# Interface chemistry of a minibinder against a Synechocystis chromosome segregation ATPase

A tryptophan, set among the charged and aliphatic side chains of a helix, is the most distinctive residue of this site on the Synechocystis chromosome segregation ATPase. The binder is an 82-residue design with two helices. All structures and binding effects described here are computed rather than measured.

Target sequence: MLHFAQITIDQQGNCHQLTVLASCQNHQCWQRSNFTLPLGNPDHWTDGSLVLVQTDADQQVEQIRDGLDWLLEILEIVPNANGFSSDQALSSLVKQEKRRVEAWRQEMAAKNLDLTKRQIELETQRQQLKELELKLQEQIKT

Starting binder: PEPRSERIREIIRMIERIIRFIERLIRIIEIILKVIVNYVDDGGDDEDDRIIEFLRFVVRVLMRIVEKLFEKLAKLIERLRS

Each step makes replacements in the incumbent, the best design so far.

## Step 1: G44P and F54M

The binder carrying G44P and F54M is predicted to underperform the incumbent by a wide margin. Binder Phe54, in helix 2, rests against target Trp30 and Trp70, while loop Gly44 has no lasting contact. The variant cannot be placed reliably. Lost aromatic packing or a loop stiffened by proline could be responsible.

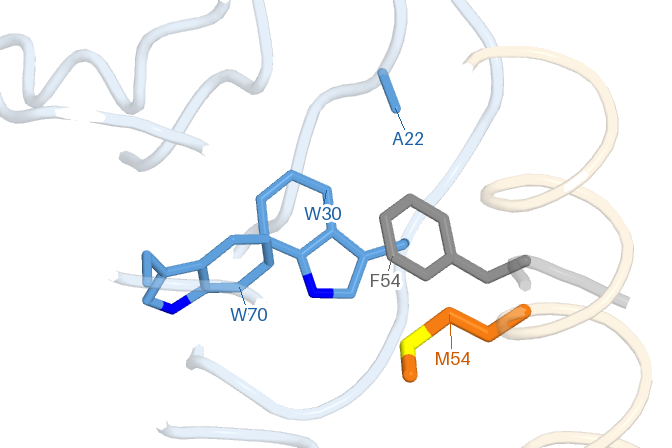
F54M near target Ala22, Trp30 and Trp70, with the old side chain gray, the new one orange and target residues blue. Dashes in these pictures mark polar contacts in a single prediction; the text counts only contacts that most of the models share.

## Step 2: S5R and F70E

Predicted affinity with S5R and F70E is severely compromised. Binder Ser5 only grazes target Leu122, whereas Phe70 lies against target Trp104, Glu107 and Met108. No dependable binding mode emerges. A carboxylate plausibly suits this partly nonpolar, partly acidic patch poorly, although the two replacements are not separated.

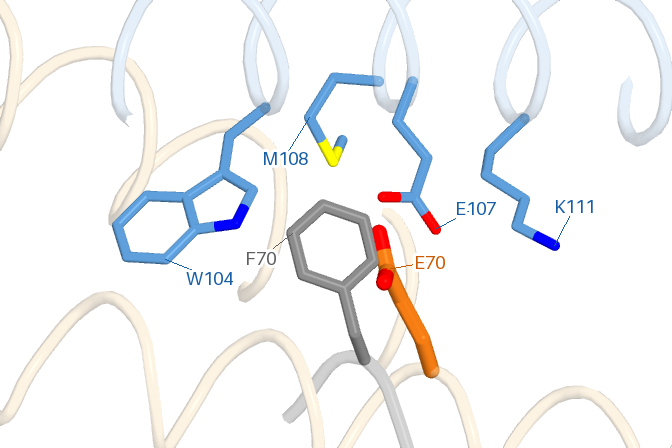
F70E, overlaid on the earlier pose, with target Trp104, Glu107, Met108 and Lys111.

## Step 3: L25F and M63N

The L25F, M63N variant is expected to bind far worse. Binder Leu25 contacts target Leu68, and binder Met63 contacts target Glu97 and Trp104. The new geometry is uncertain, so crowding by phenylalanine and the polarity or low helix propensity of asparagine all remain possible causes.

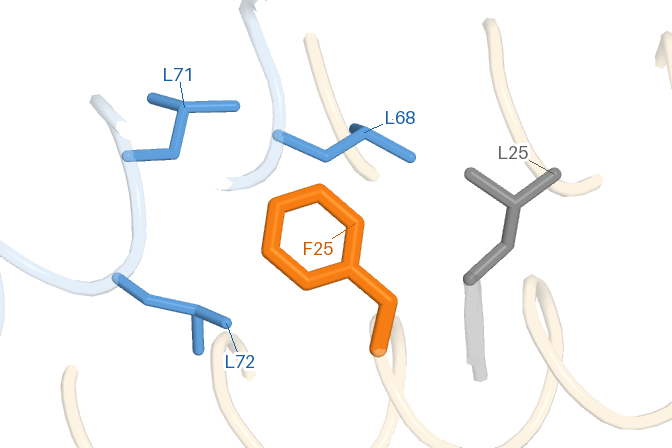
L25F, overlaid on the earlier pose, with target Leu68, Leu71 and Leu72.

## Step 4: G44Q, F57I and E67Q

Under G44Q, F57I and E67Q, computed affinity moves downward. Binder Phe57 sits against target Leu21 and Arg32, while Glu67 forms a salt bridge with target Arg100 and touches Trp104. The variant's contacts are unresolved. Losing the ring or the charge may matter more than altering loop Gly44.

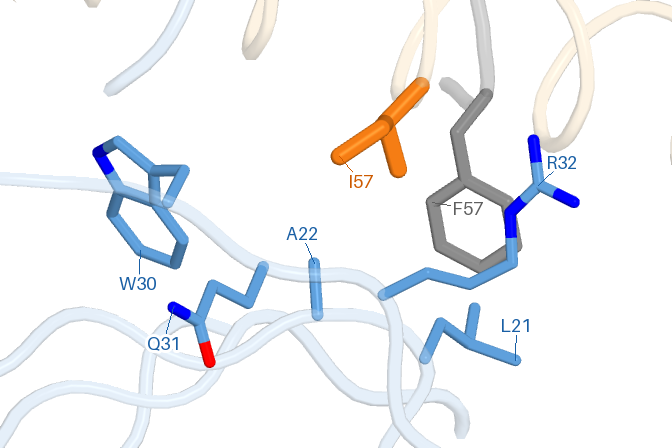
F57I with target Leu21, Ala22, Trp30, Gln31 and Arg32.

## Step 5: R24N

With R24N, the binder is predicted to underperform the incumbent. Binder Arg24, in helix 1, forms salt bridges with target Asp66 and Asp69 and leans on Leu68. No reliable pose is found for Asn24, whose short, neutral side chain presumably cannot serve this acidic pair.

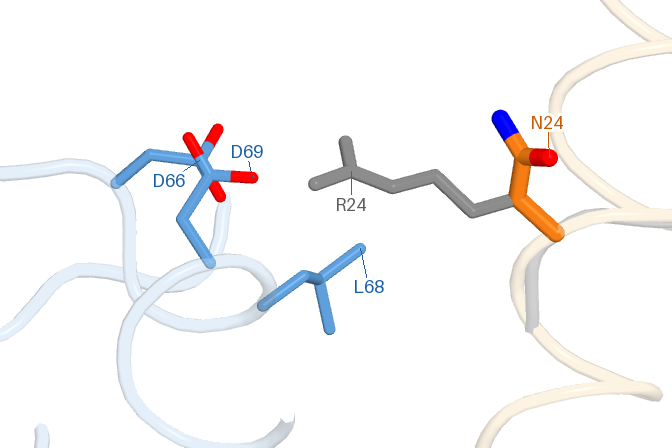
R24N, overlaid on the earlier pose, with target Asp66, Leu68 and Asp69.

## Step 6: E2W, I32L and L80F

Modelled affinity with E2W, I32L and L80F is compromised. Binder Glu2 has no consistent partner, Ile32 meets target Leu75, and Leu80 meets target Arg118. Both contacting positions stay hydrophobic but change shape. Without a trustworthy new pose, the cause remains open.

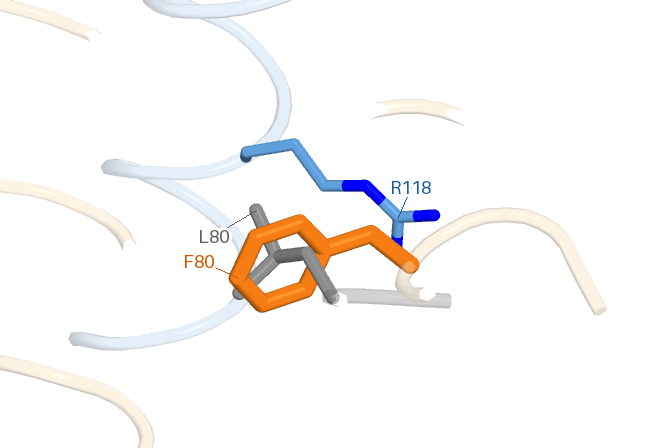
L80F, overlaid on the earlier pose, with target Arg118.

## Step 7: I31R, D42E and D45A

The I31R, D42E, D45A variant is expected to bind about equally and is not retained. Binder Arg31 contacts target Leu75 as isoleucine does, perhaps through its aliphatic stem, although binder Leu55 loses that partner. In the binder loop, Glu42 gives up faint contacts with target Asn82 and Gly83, and position 45 remains unengaged.

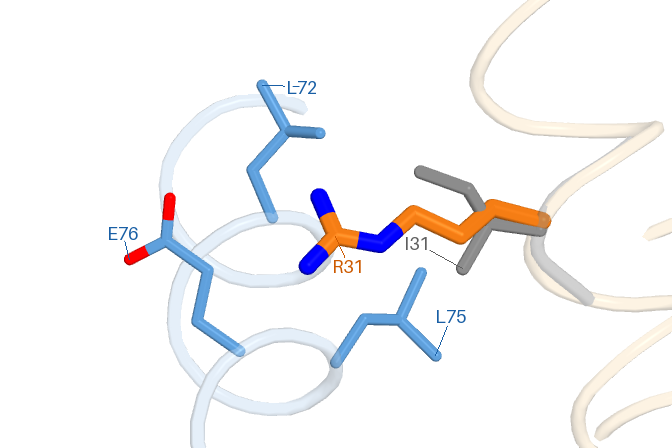
I31R, with the old binder overlaid on the new pose, near target Leu72, Leu75 and Glu76.

## Step 8: E30R and G43H

Under E30R and G43H, predicted affinity hardly moves, and the starting design remains the incumbent. Binder Glu30 touches target Val101 and pairs with Arg105. In a shifted pose, Arg30 instead hydrogen-bonds to target Asn112, Thr116 and Gln119 and contacts Leu115. Binder Asp41 takes over the Arg105 salt bridge, while position 43 stays free. The new contacts may offset those lost.

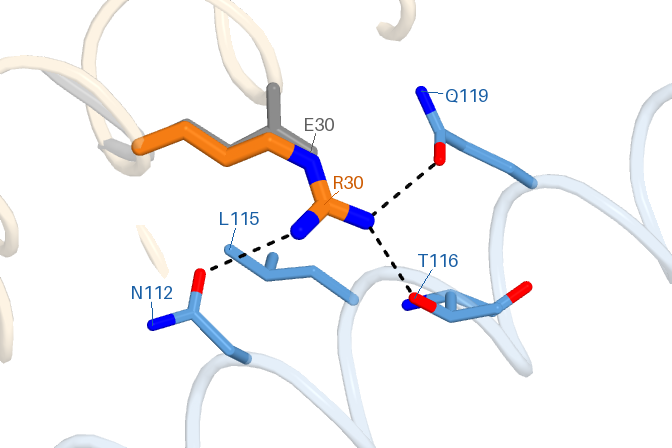
E30R, with the old binder overlaid on the new pose, near target Asn112, Leu115, Thr116 and Gln119.

## Step 9: V37E and R81D

The binder carrying V37E and R81D is predicted to outperform the incumbent and replaces it. Binder position 37 exchanges packing against target Val94 for a salt bridge with Lys98. Binder Arg81 only brushes the like-charged target Arg118, whereas Asp81 forms a salt bridge with it. Charge complementarity is a likely explanation, but the pose also shifts and neither replacement is tested alone.

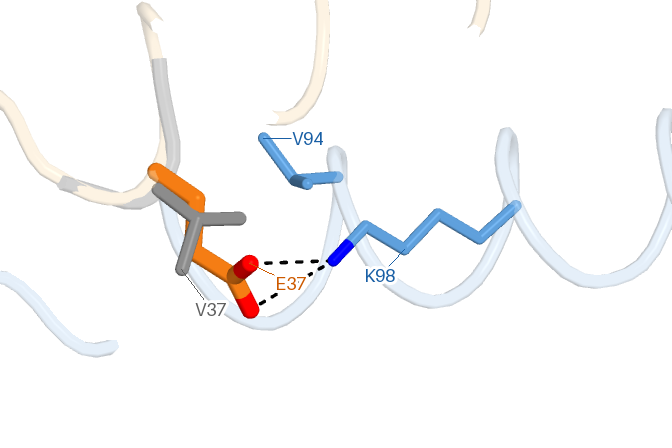
V37E with target Val94 and Lys98.

## Step 10: I29V

Computed affinity with I29V is severely compromised. Binder Ile29 makes only marginal contact with target Val101 and Trp104, yet removing one methyl group leaves no credible pose. The contacts do not explain so large an effect.

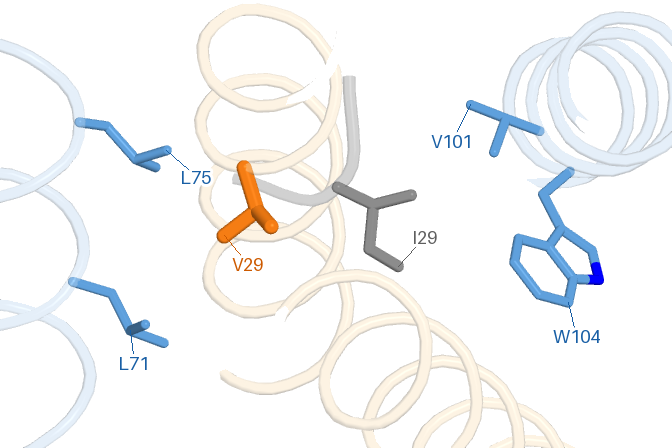
I29V, overlaid on the earlier pose, with target Leu71, Leu75, Val101 and Trp104.

## Step 11: E23Q

The E23Q variant is expected to bind worse. Binder Glu23 hydrogen-bonds to target Asn112, whereas Gln23 merely skims Asn112, Leu115 and Gln119. The pose shifts, rearranging contacts around target Leu122. The carboxylate may be the better hydrogen-bond acceptor here.

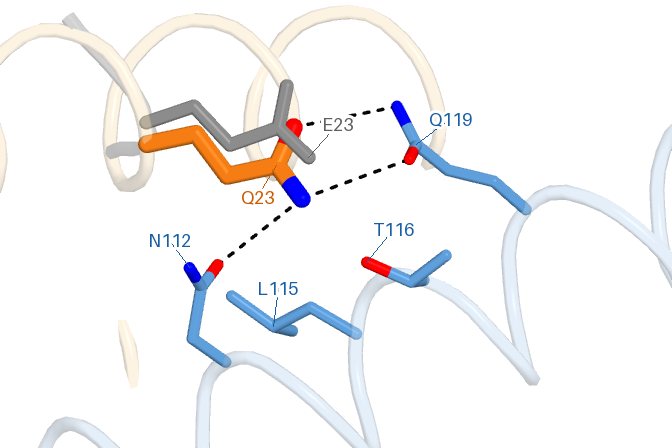
E23Q, with the old binder overlaid on the new pose, near target Asn112, Leu115, Thr116 and Gln119.

## Step 12: R24F, F57I and V58D

Under R24F, F57I and V58D, modelled affinity moves sharply downward. The binder loses the arginine paired with target Asp66 and Asp69 and the ring against Leu21 and Arg32. It also gains a charge where its Val58 meets nonpolar target Phe4 and Leu71. Any of these could contribute, and the resulting arrangement is undetermined.

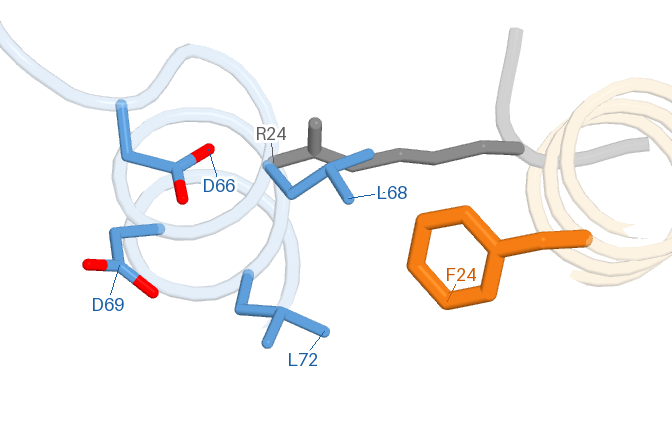
R24F with target Asp66, Leu68, Asp69 and Leu72.

## Step 13: R24H

With R24H, the binder is predicted to fall far short of the incumbent, and its placement is unreliable. Histidine is shorter than arginine and mostly uncharged, so it probably cannot bridge target Asp66 and Asp69. Together with R24N, this suggests a need for reach and positive charge.

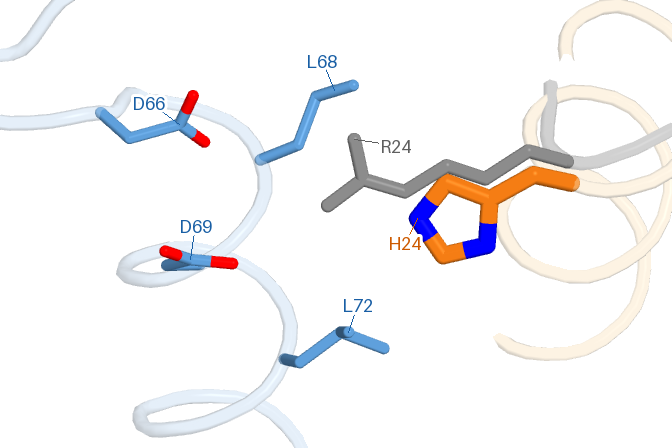
R24H with target Asp66, Leu68, Asp69 and Leu72.

## Step 14: I22M, V40Q and E47L

Predicted affinity with I22M, V40Q and E47L is greatly reduced. Binder Ile22 contacts target Met108, loop Val40 contacts target Ala81, and Glu47 just reaches target Gln28. Disturbing either nonpolar contact could be costly, but there is no well-defined new complex to identify the cause.

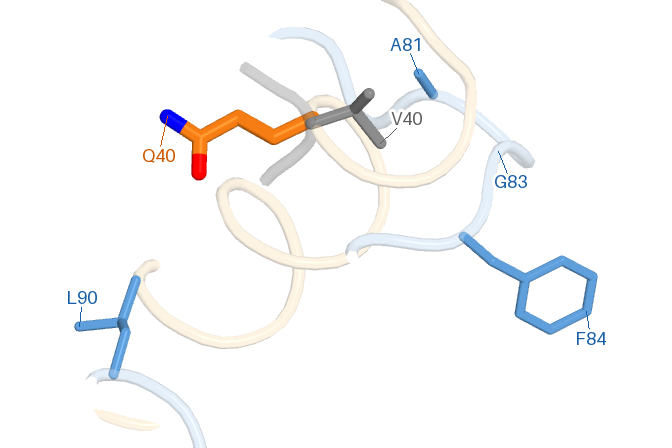
V40Q, overlaid on the earlier pose, with target Ala81, Gly83, Phe84 and Leu90.

## Step 15: I12Y, D41A and I77F

The I12Y, D41A, I77F variant is expected to bind better and becomes the incumbent. Binder Tyr12 keeps isoleucine's contacts with target Leu115 and Gln119 and adds Arg118 and Leu122. Binder Ala41 meets target Ser86, where aspartate has no steady partner, and Phe77 turns a glancing contact with target Lys111 into packing. The larger rings may cover the target helix more fully, although binder Ile8, Phe70 and Leu73 each lose contact area and the credit cannot be divided among the replacements.

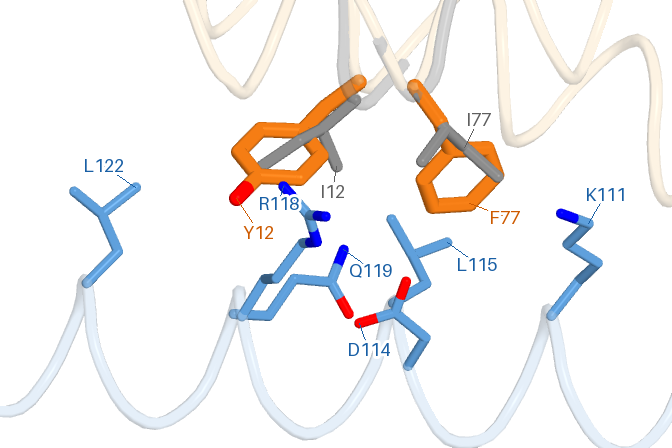
I12Y and I77F with target Lys111, Asp114, Leu115, Arg118, Gln119 and Leu122.

## Step 16: M63G

Under M63G, computed affinity moves upward, and the replacement is kept. Binder Met63 lies against target Glu97, Arg100 and Trp104, whereas Gly63 scarcely reaches the latter two. Elsewhere, binder Ile29 gains packing against target Trp104, Glu23 against target Met108, and Phe54 against target Phe4. Removing the side chain may let the helices settle closer. The asparagine of step 3 retains a polar side chain and accompanies L25F, so it does not contradict this reading.

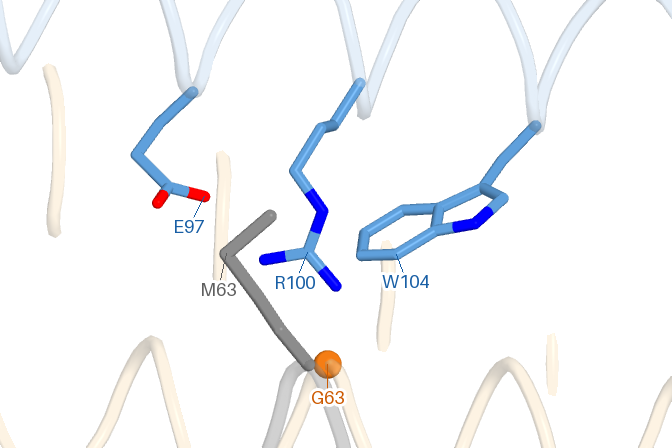
M63G with target Glu97, Arg100 and Trp104.

## The resulting design

The best design overall comes from step 16 and carries I12Y, V37E, D41A, M63G, I77F and R81D. It is predicted to bind far better than the start, with a confidently modelled interface.

Final binder: PEPRSERIREIYRMIERIIRFIERLIRIIEIILKVIENYVADGGDDEDDRIIEFLRFVVRVLGRIVEKLFEKLAKLFERLDS

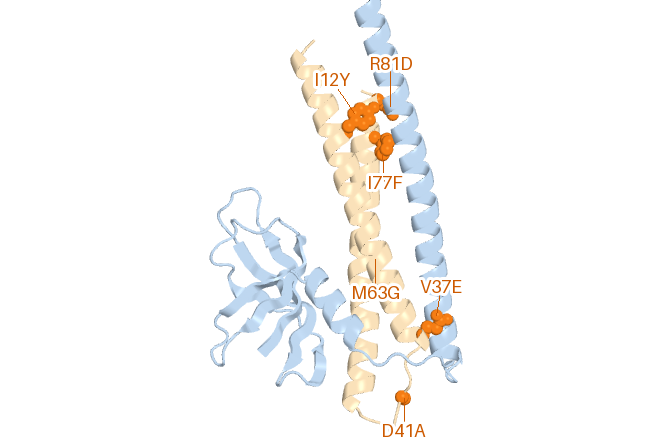
The whole final complex, with the target pale blue, the binder pale orange and side chains that differ from the start as orange spheres.

## What the predictions favor

The predictions favor a long hydrophobic binder face. Ile26, Ile29, Val66 and Phe70 surround target Trp104, while Leu25, Ile28 and Ile32 line target Leu68, Leu72 and Leu75. Binder Phe54, Phe57 and Val58 cover the region around target Phe4, Leu21 and Trp30. Aromatics at binder positions 12 and 77, introduced together with Ala41, extend the packing around target Leu115 and Arg118. At position 63, glycine is preferred to methionine.

Complementary polar residues border this face. The clearest case is binder Arg24, facing target Asp66 and Asp69. Acidic binder residues at 37, 67 and 81 pair with target Lys98, Arg100 and Arg118, respectively, and glutamate is favored over glutamine at binder position 23.

Single replacements argue against shorter, neutral side chains at binder position 24 and against trimming Ile29 to valine. Combined replacements suggest, less firmly, avoiding carboxylates at 58 and 70 and preserving the rings at 54 and 57.